The target is a DUF4398 domain-containing protein from Candidatus Schekmanbacteria.

Target sequence: MERLKMKNTKLPDYKEKQRLVFMSQVSGETLAEYGDNCFAKGRYDDAVDFYEKASNKTGLKKIADLAVEEGDLFLYKKVFRFLGEEQISPETANRIGARAFDLGKYSFAKKAFEIAGNEDMINKISINTEGENFVKA

Starting minibinder sequence: MILKEPEDLEDVVAMLEDRRAVKIIKFDKDWNPPEIGYSQTDDEDDMKSYAVPRSLAEKLVKLLKKAGFKVEEE

This is the structural model for those sequences.
């Protein structure tokens, strides 16, 4: 099935996004196309807004997987409620936390490991972020 | 996205830290509700924004300033 295309516009600016998501009535298929276009450009937060209004769980699941790969707890928290889950699992939280830690995203990592109950990693992050002058014997 | 809970504020601070936001603007004068915008570069076309209830926007600005961010007002 050929995808419907928006006239002359593939990526909305933030004002057009606000109008499309919050003030305009637009078909779910059109909203999903906006979501796909945002996703293709790496505008994942915007893609979530469009997919959410479109009720496009496939798009939301794609973004959930990407959020784990990027260690982006904020992006993951934004989508997981629409996937029918009540809580972020400790296993998933550990995966997000570990990836975020490797990428130097220590605020995401700490919050993710707190969800997982991973006290060893929480302590490790605290040492890395609170110690400014580590002197090794 | 619309921030609705106080717990969301700390998540936003963490996000701005780890996405390495370089510019943060509170859009208030002509916005209802106000919006908090940020960018990761000097390019204004890369700005992302979130609608925020006014009471939470004020709390968020205080938290951001406490965390060391400069928040511009418009």
């Amino acid at each position: 099935m050929e995808r419907l295309k928006m006239k002359n516009t593939k990526l909305p600016d933030y004002k057009e996004k606000q109008r499309l998501v919050f003030m305009s009535q637009v078909s779910g298929e059109t909203l999903a196309e906006y979501g796909d276009n945002c996703f293709a450009k790496g505008r994942y937060d915007d893609a979530v807004d469009f997919y959410e209004k479109a009720s496009n769980k496939t798009g939301l699941k794609k973004i959930a997987d990407l959020a784990v790969e990027e260690g982006d707890l904020f992006l993951y928290k934004k989508v997981f409620r629409f996937l029918g889950e009540e809580q972020i699992s400790p296993e998933t939280a550990n995966r997000i936390g570990a990836r975020a830690f490797d990428l130097g995203k220590y605020s995401f990592a700490k919050k993710a490991f707190e969800i997982a109950g991973n006290e060893d990693m929480i302590n490790k992050i605290s040492i890395n972020t609170e110690g400014e002058n580590f002197v090794k014997a | 996205m619309i921030l609705k809970e106080p717990e969301d504020l700390e998540d936003v601070v963490a996000m701005l830290e780890d996405r390495r936001a370089v510019k943060i603007i509170k859009f208030d004068k002509d916005w209802n509700p106000p919006e908090i915008g940020y960018s990761q570069t000097d390019d204004e076309d890369d700005m992302k924004s979130y609608a925020v209830p006014r009471s939470l926007a004020e709390k968020l600005v205080k938290l951001l300033k406490k965390a060391g961010f400069k928040v511009e007002e418009e």

All structures and binding effects described here were computed, and none was measured experimentally.

## Candidate 1

Met15Glu was predicted to impair binding severely relative to the starting design, the initial reference. Met15, in the binder's first helix, had rested against target Phe74 and Phe108. The candidate could not be placed reliably on the target, probably because a charge suits this aromatic patch poorly.

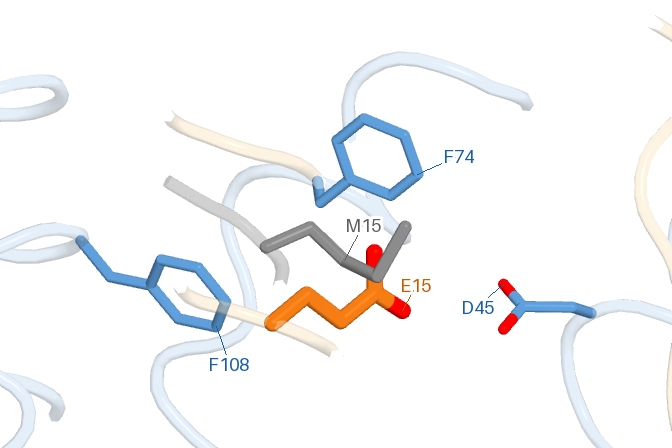
Met15Glu near target Asp45, Phe74 and Phe108, with the old side chain gray, the new one orange and target residues blue. The close-ups each come from a single predicted structure, whose polar contacts are dashed; the text goes by what most predictions agree on, which may be fewer bonds.

## Candidate 2

With Arg19Ala, predicted affinity decreased sharply. From the same helix, the arginine had formed salt bridges with target Asp45 and Asp72. Alanine has neither the reach nor the charge to do so, which likely explains why no dependable complex emerged.

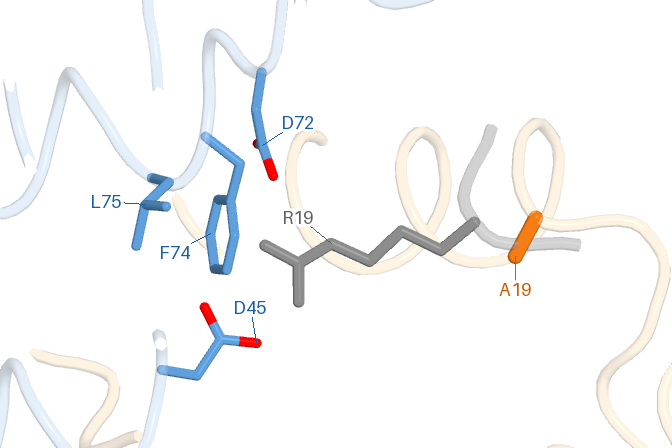
Arg19Ala near target Asp45, Asp72, Phe74 and Leu75.

## Candidate 3

Together, Met1Gln, Arg19Glu and Arg20Gln were predicted to be very harmful, and the binder's placement became uncertain. Terminal Met1 had touched target Phe74 and Lys78, while loop residue Arg20 only grazed target Gly104. Putting a negative charge at position 19, opposite two aspartates, was the likeliest problem.

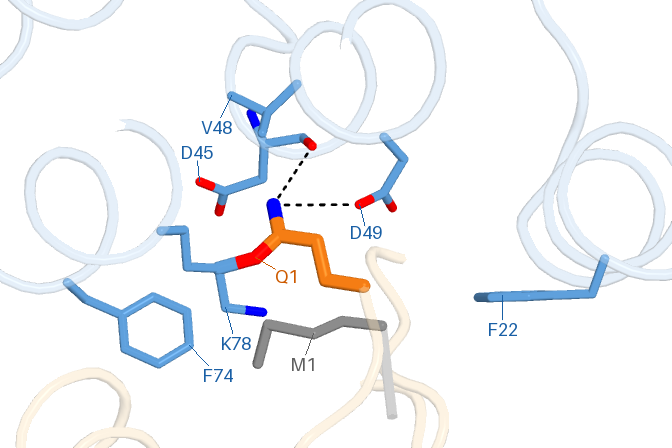
Met1Gln near target Asp49, Phe74 and Lys78.

## Candidate 4

Met1Phe, Glu35Asn and Tyr38Asn were predicted to impair binding greatly. In the binder's second strand, Glu35 had hydrogen-bonded to target Gln18, and Tyr38 had brushed target Asp45. Shorter asparagines may have fallen short, or a rigid ring may have fitted poorly at position 1, but no reliable structure settled the matter.

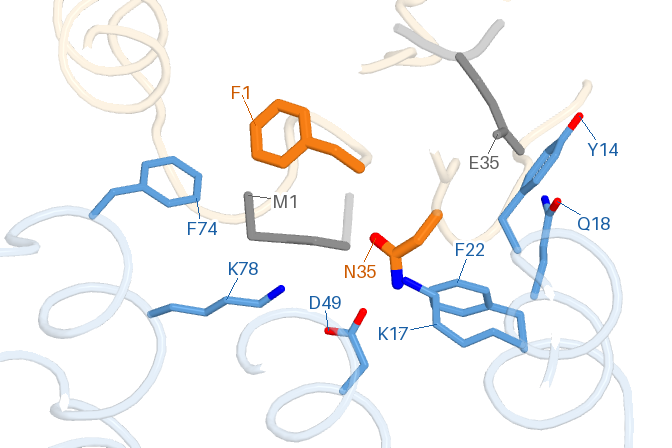
Glu35Asn and Met1Phe, overlaid on the reference pose, near target Gln18, Phe74 and Lys78.

## Candidate 5

Predicted affinity fell steeply with Ile2Val, Glu10Lys and Val12Lys, leaving no trustworthy complex. Ile2, in the opening loop, had leaned on target Phe22, while helix residues Glu10 and Val12 skimmed target Lys111 and Phe74, respectively. The new lysines may have been unwelcome beside a lysine and an aromatic ring.

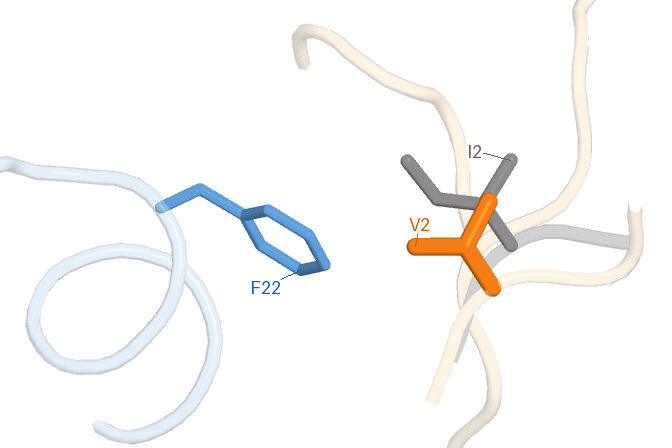
Ile2Val beside target Phe22.

## Candidate 6

The combination of Ile2Val, Met15Phe and Arg19Tyr was predicted to be highly harmful, and its binding mode was unresolved. Position 15 stayed hydrophobic, but tyrosine could not replace the salt bridges of Arg19. That loss could have been enough, so phenylalanine's own effect remained unknown.

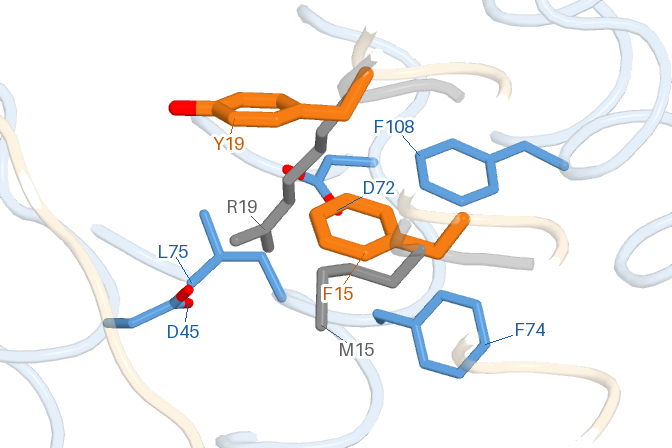
Met15Phe and Arg19Tyr near target Asp45, Asp72, Phe74 and Phe108.

## Candidate 7

Asp11Val was predicted to impair binding drastically. This first-helix aspartate had lain against target Phe74 and formed salt bridges with target Lys77 and Lys111. The candidate found no convincing position, suggesting that charge pairing mattered more here than added hydrophobicity.

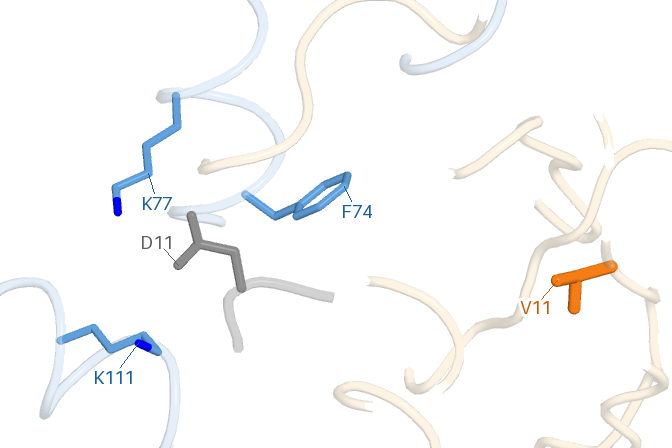
Asp11Val, overlaid on the reference pose, near target Phe74, Lys77 and Lys111.

## Candidate 8

Ala14Leu, Glu17Asp and Glu35Arg decreased predicted affinity. In the first helix, Ala14 had nestled against target Phe108 and Lys111, and Glu17 had hydrogen-bonded to target Ser107. Crowding, shorter reach or disruption of the Glu35 bond to target Gln18 could each have contributed, but the modelled complex was too uncertain to tell.

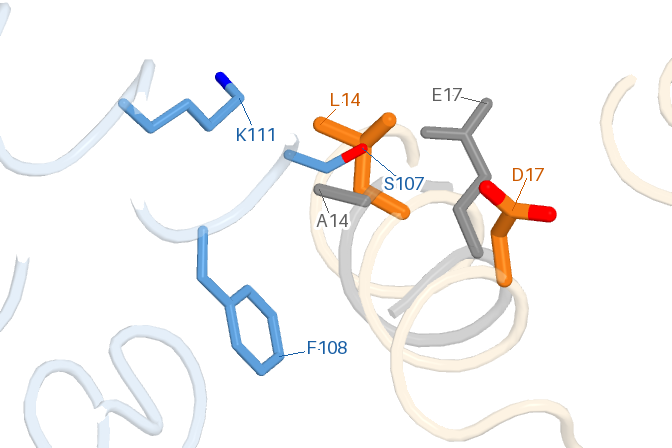
Ala14Leu and Glu17Asp near target Ser107, Phe108 and Lys111.

## Candidate 9

Lys48Gln was predicted to improve binding and became the reference. In the binder's third strand, the lysine had made no lasting contact. Glutamine settled against target Arg43, Asp45 and Asp46 and hydrogen-bonded to the backbone of target Tyr44, Asp45 and Asp46, probably because its amide can both donate and accept such bonds.

The binder also shifted: its Tyr38 bonded to target Asp45 and its Asp46 paired with target Lys41, while its Glu17 and Tyr50 lost hydrogen bonds.

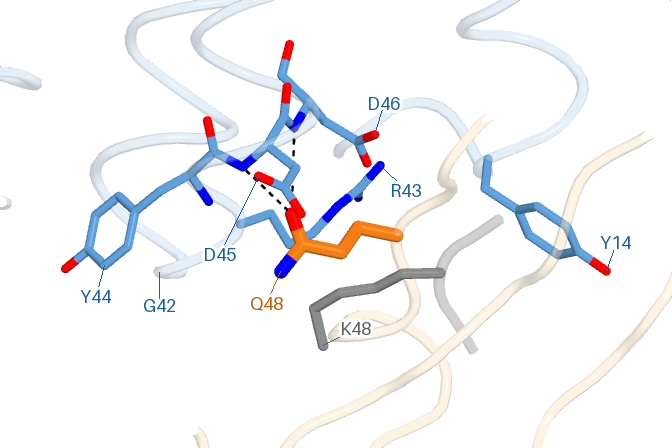
Lys48Gln near target Arg43, Tyr44, Asp45 and Asp46.

## Candidate 10

Trp31Leu was predicted to be harmless, with no clear gain, and was not kept. The smaller loop residue only grazed target Gln18, where tryptophan had rested. New contacts, including binder Phe27 with target Tyr14, may have offset this and a lost salt bridge to target Lys15.

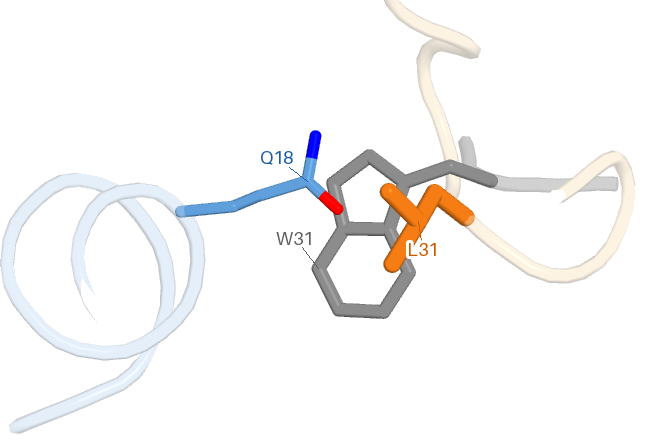
Trp31Leu beside target Gln18.

## Candidate 11

Predicted affinity decreased with Met47Ala. This loop position kept its backbone hydrogen bond to target Arg43 but lost contact with target Tyr14, suggesting that methionine's long nonpolar side chain had been useful against the ring.

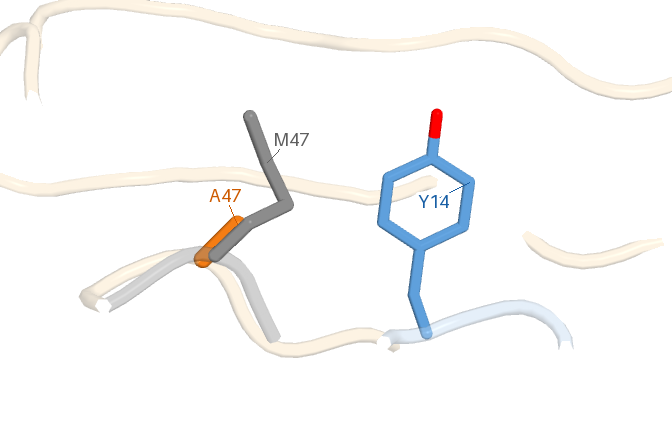
Met47Ala beside target Tyr14.

## Candidate 12

Asp28Leu was predicted to be very harmful. The aspartate, in the binder's first strand, had formed a salt bridge with target Lys15. Leucine could not offer that pairing, a plausible reason why the candidate lacked a credible binding mode.

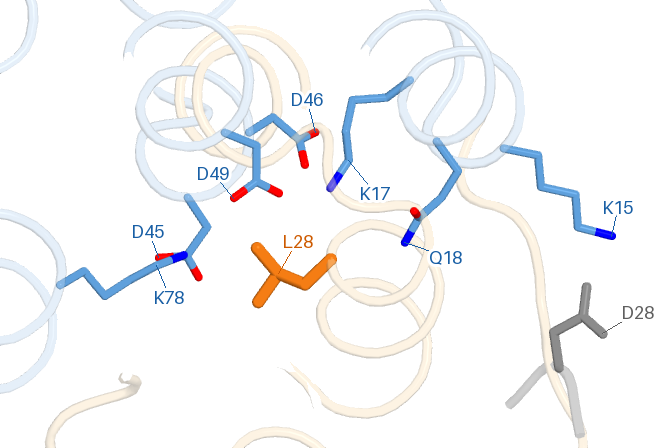
Asp28Leu, overlaid on the reference pose, near target Lys15, Lys17 and Gln18.

## Candidate 13

Ala14Glu, Asp18Glu and Trp31Leu increased predicted affinity, and all were carried forward. Where alanine had skimmed target Ser107, Glu14 formed a salt bridge with target Lys111. Also in the first helix, the longer Glu18 kept hydrogen bonds to the backbone of target Ser107 and Phe108 and added one to that of Tyr106. Leu31 maintained contact with target Gln18. Since Trp31Leu alone had been neutral, the glutamates probably supplied the gain, in unknown shares.

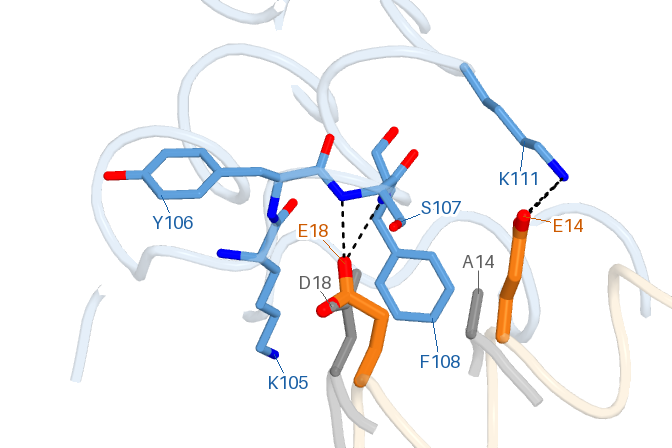
Asp18Glu and Ala14Glu near target Tyr106, Ser107, Phe108 and Lys111.

## Candidate 14

Arg19Leu was predicted to impair binding severely. The salt bridges to target Asp45 and Asp72 disappeared, and leucine found no stable partner. New contacts from binder Met1 and Ile2 apparently could not compensate.

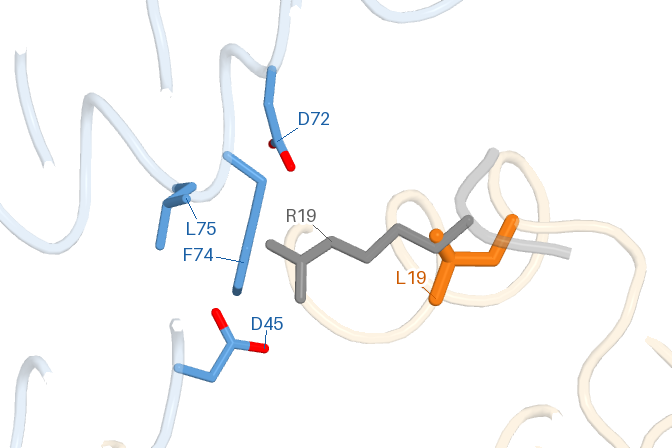
Arg19Leu near target Asp45, Asp72, Phe74 and Leu75.

## Candidate 15

With Glu7Met, Arg19Leu and Tyr38Arg, predicted affinity dropped sharply and no dependable structure emerged. Glu7, in the first helix, had lacked a consistent contact, while Tyr38 had hydrogen-bonded to target Asp45. Arg19Leu alone had been very damaging, and an arginine at position 38 did not rescue it.

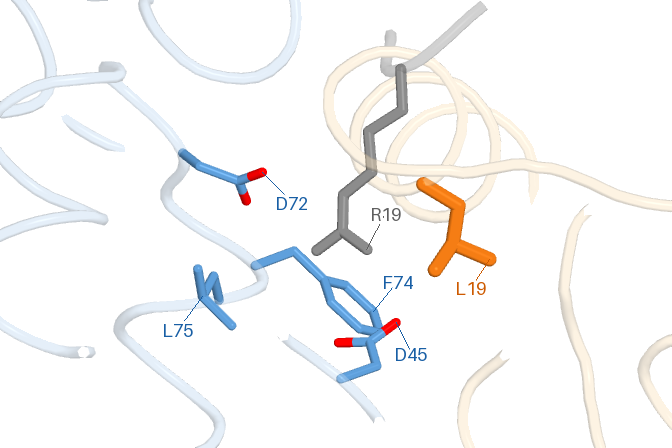
Arg19Leu, overlaid on the reference pose, near target Asp45 and Asp72.

## Candidate 16

Ile2Leu, Glu35Val and Asp46Asn were predicted to be helpful and entered the reference. Leu2 reached target Phe22, which isoleucine had no longer been touching steadily. Val35 traded contact with target Gln18 for target Tyr14, which binder Leu31 now also met. In a binder loop, Asn46 gave up the salt bridge to target Lys41 and only brushed target Arg43. Added nonpolar contact may have outweighed that loss, though no swap was tested alone.

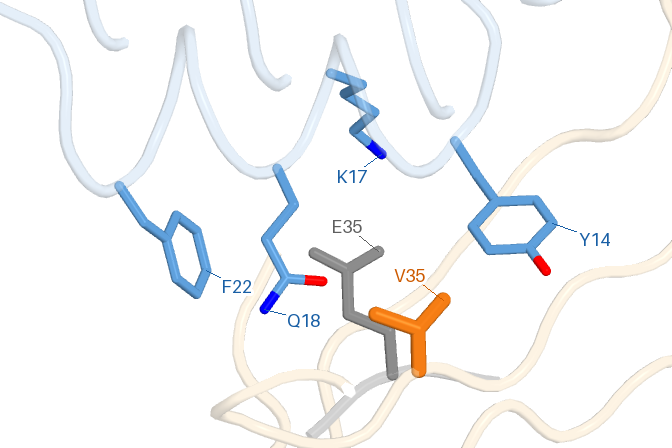
Glu35Val near target Tyr14, Lys17, Gln18 and Phe22.

## Candidate 17

Arg19Lys, Leu31Ala and Tyr50Trp were predicted to impair binding greatly. Despite its positive charge, Lys19 kept neither salt bridge, and Ala31 lost target Tyr14. In the third strand, Trp50 still lay against target Asp45 and Phe74 but lacked tyrosine's hydrogen bond to the aspartate. Any of these losses could have contributed.

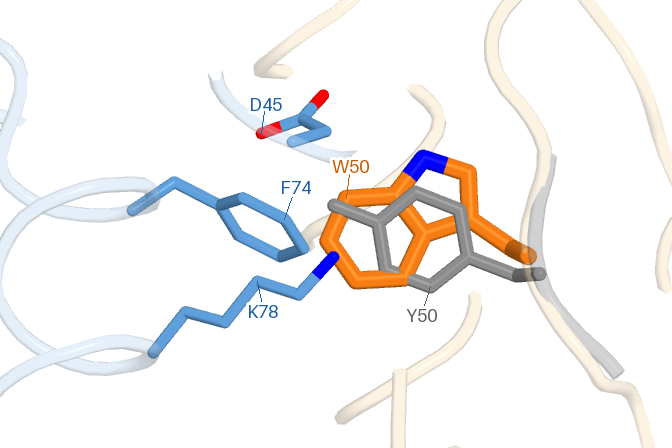
Tyr50Trp near target Asp45, Phe74 and Lys78.

## Candidate 18

Leu2Met, Lys26Arg and Ala51Ile lowered predicted affinity. Binder positions 2 and 51, the latter in the third strand, both stayed against target Phe22, and first-strand Arg26 gained contact with target Tyr14. These contacts did not explain the decline.

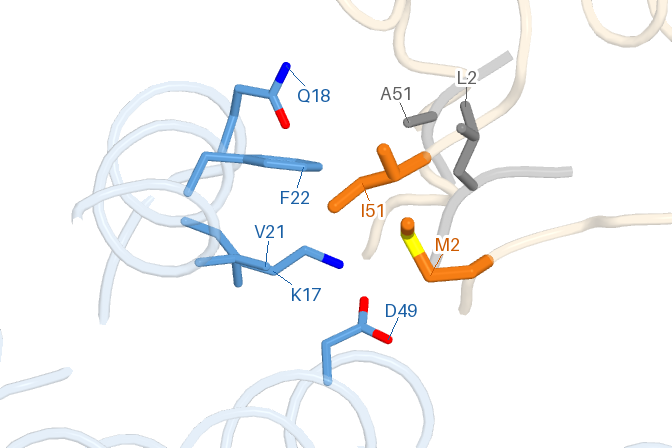
Ala51Ile and Leu2Met near target Gln18, Val21 and Phe22.

## Candidate 19

Glu17Val was predicted to improve binding and was kept. Neither side chain at this helix position contacted the target consistently, so the effect was presumably indirect. Binder Glu18 regained a hydrogen bond to the backbone of target Phe108, lost in candidate 16, and binder Tyr50 gained one to target Lys78.

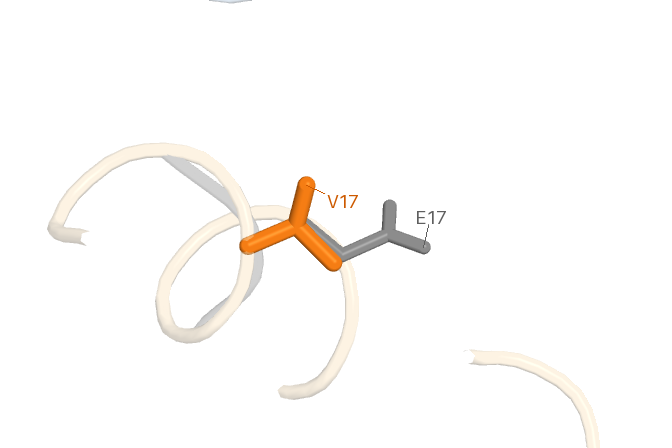
Glu17Val, with no target residue close enough to be drawn.

## The final design

Candidate 19 was the best overall, with a confidently modelled interface and much higher predicted affinity than the start. It carried Ile2Leu, Ala14Glu, Glu17Val, Asp18Glu, Trp31Leu, Glu35Val, Asp46Asn and Lys48Gln.

Final sequence: MLLKEPEDLEDVVEMLVERRAVKIIKFDKDLNPPVIGYSQTDDEDNMQSYAVPRSLAEKLVKLLKKAGFKVEEE

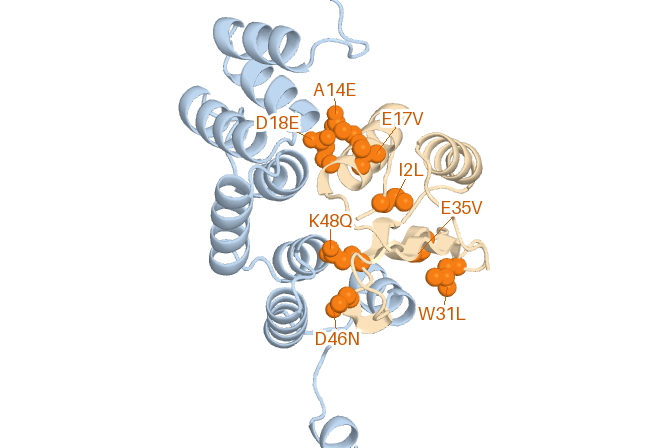
The final complex, with the target pale blue, the binder pale orange and side chains that differ from the start as orange spheres.

## What the predictions favor

In the binder's first helix, the predictions favored arginine at position 19, bridging target Asp45 and Asp72, and nonpolar methionine at 15, against target Phe74 and Phe108. Acidic residues suited positions 11 and 14, beside target Lys111, and position 18, facing the backbone of target Tyr106 to Phe108. Valine was preferred to glutamate at 17.

Elsewhere, they favored glutamine at binder position 48, bonding to the backbone of target Tyr44 to Asp46, and aspartate at 28, which finally hydrogen-bonded to target Tyr14. That ring was also met by nonpolar Met47, Leu31 and Val35, with the clearest evidence for Met47. Binder Tyr38 and Tyr50 supplied hydrogen bonds to target Asp45, though neither was tested alone.

The predictions argued against replacing Arg19, putting an acid at position 15, trading Asp11 or Asp28 for a hydrophobic residue, and trimming Met47 to alanine.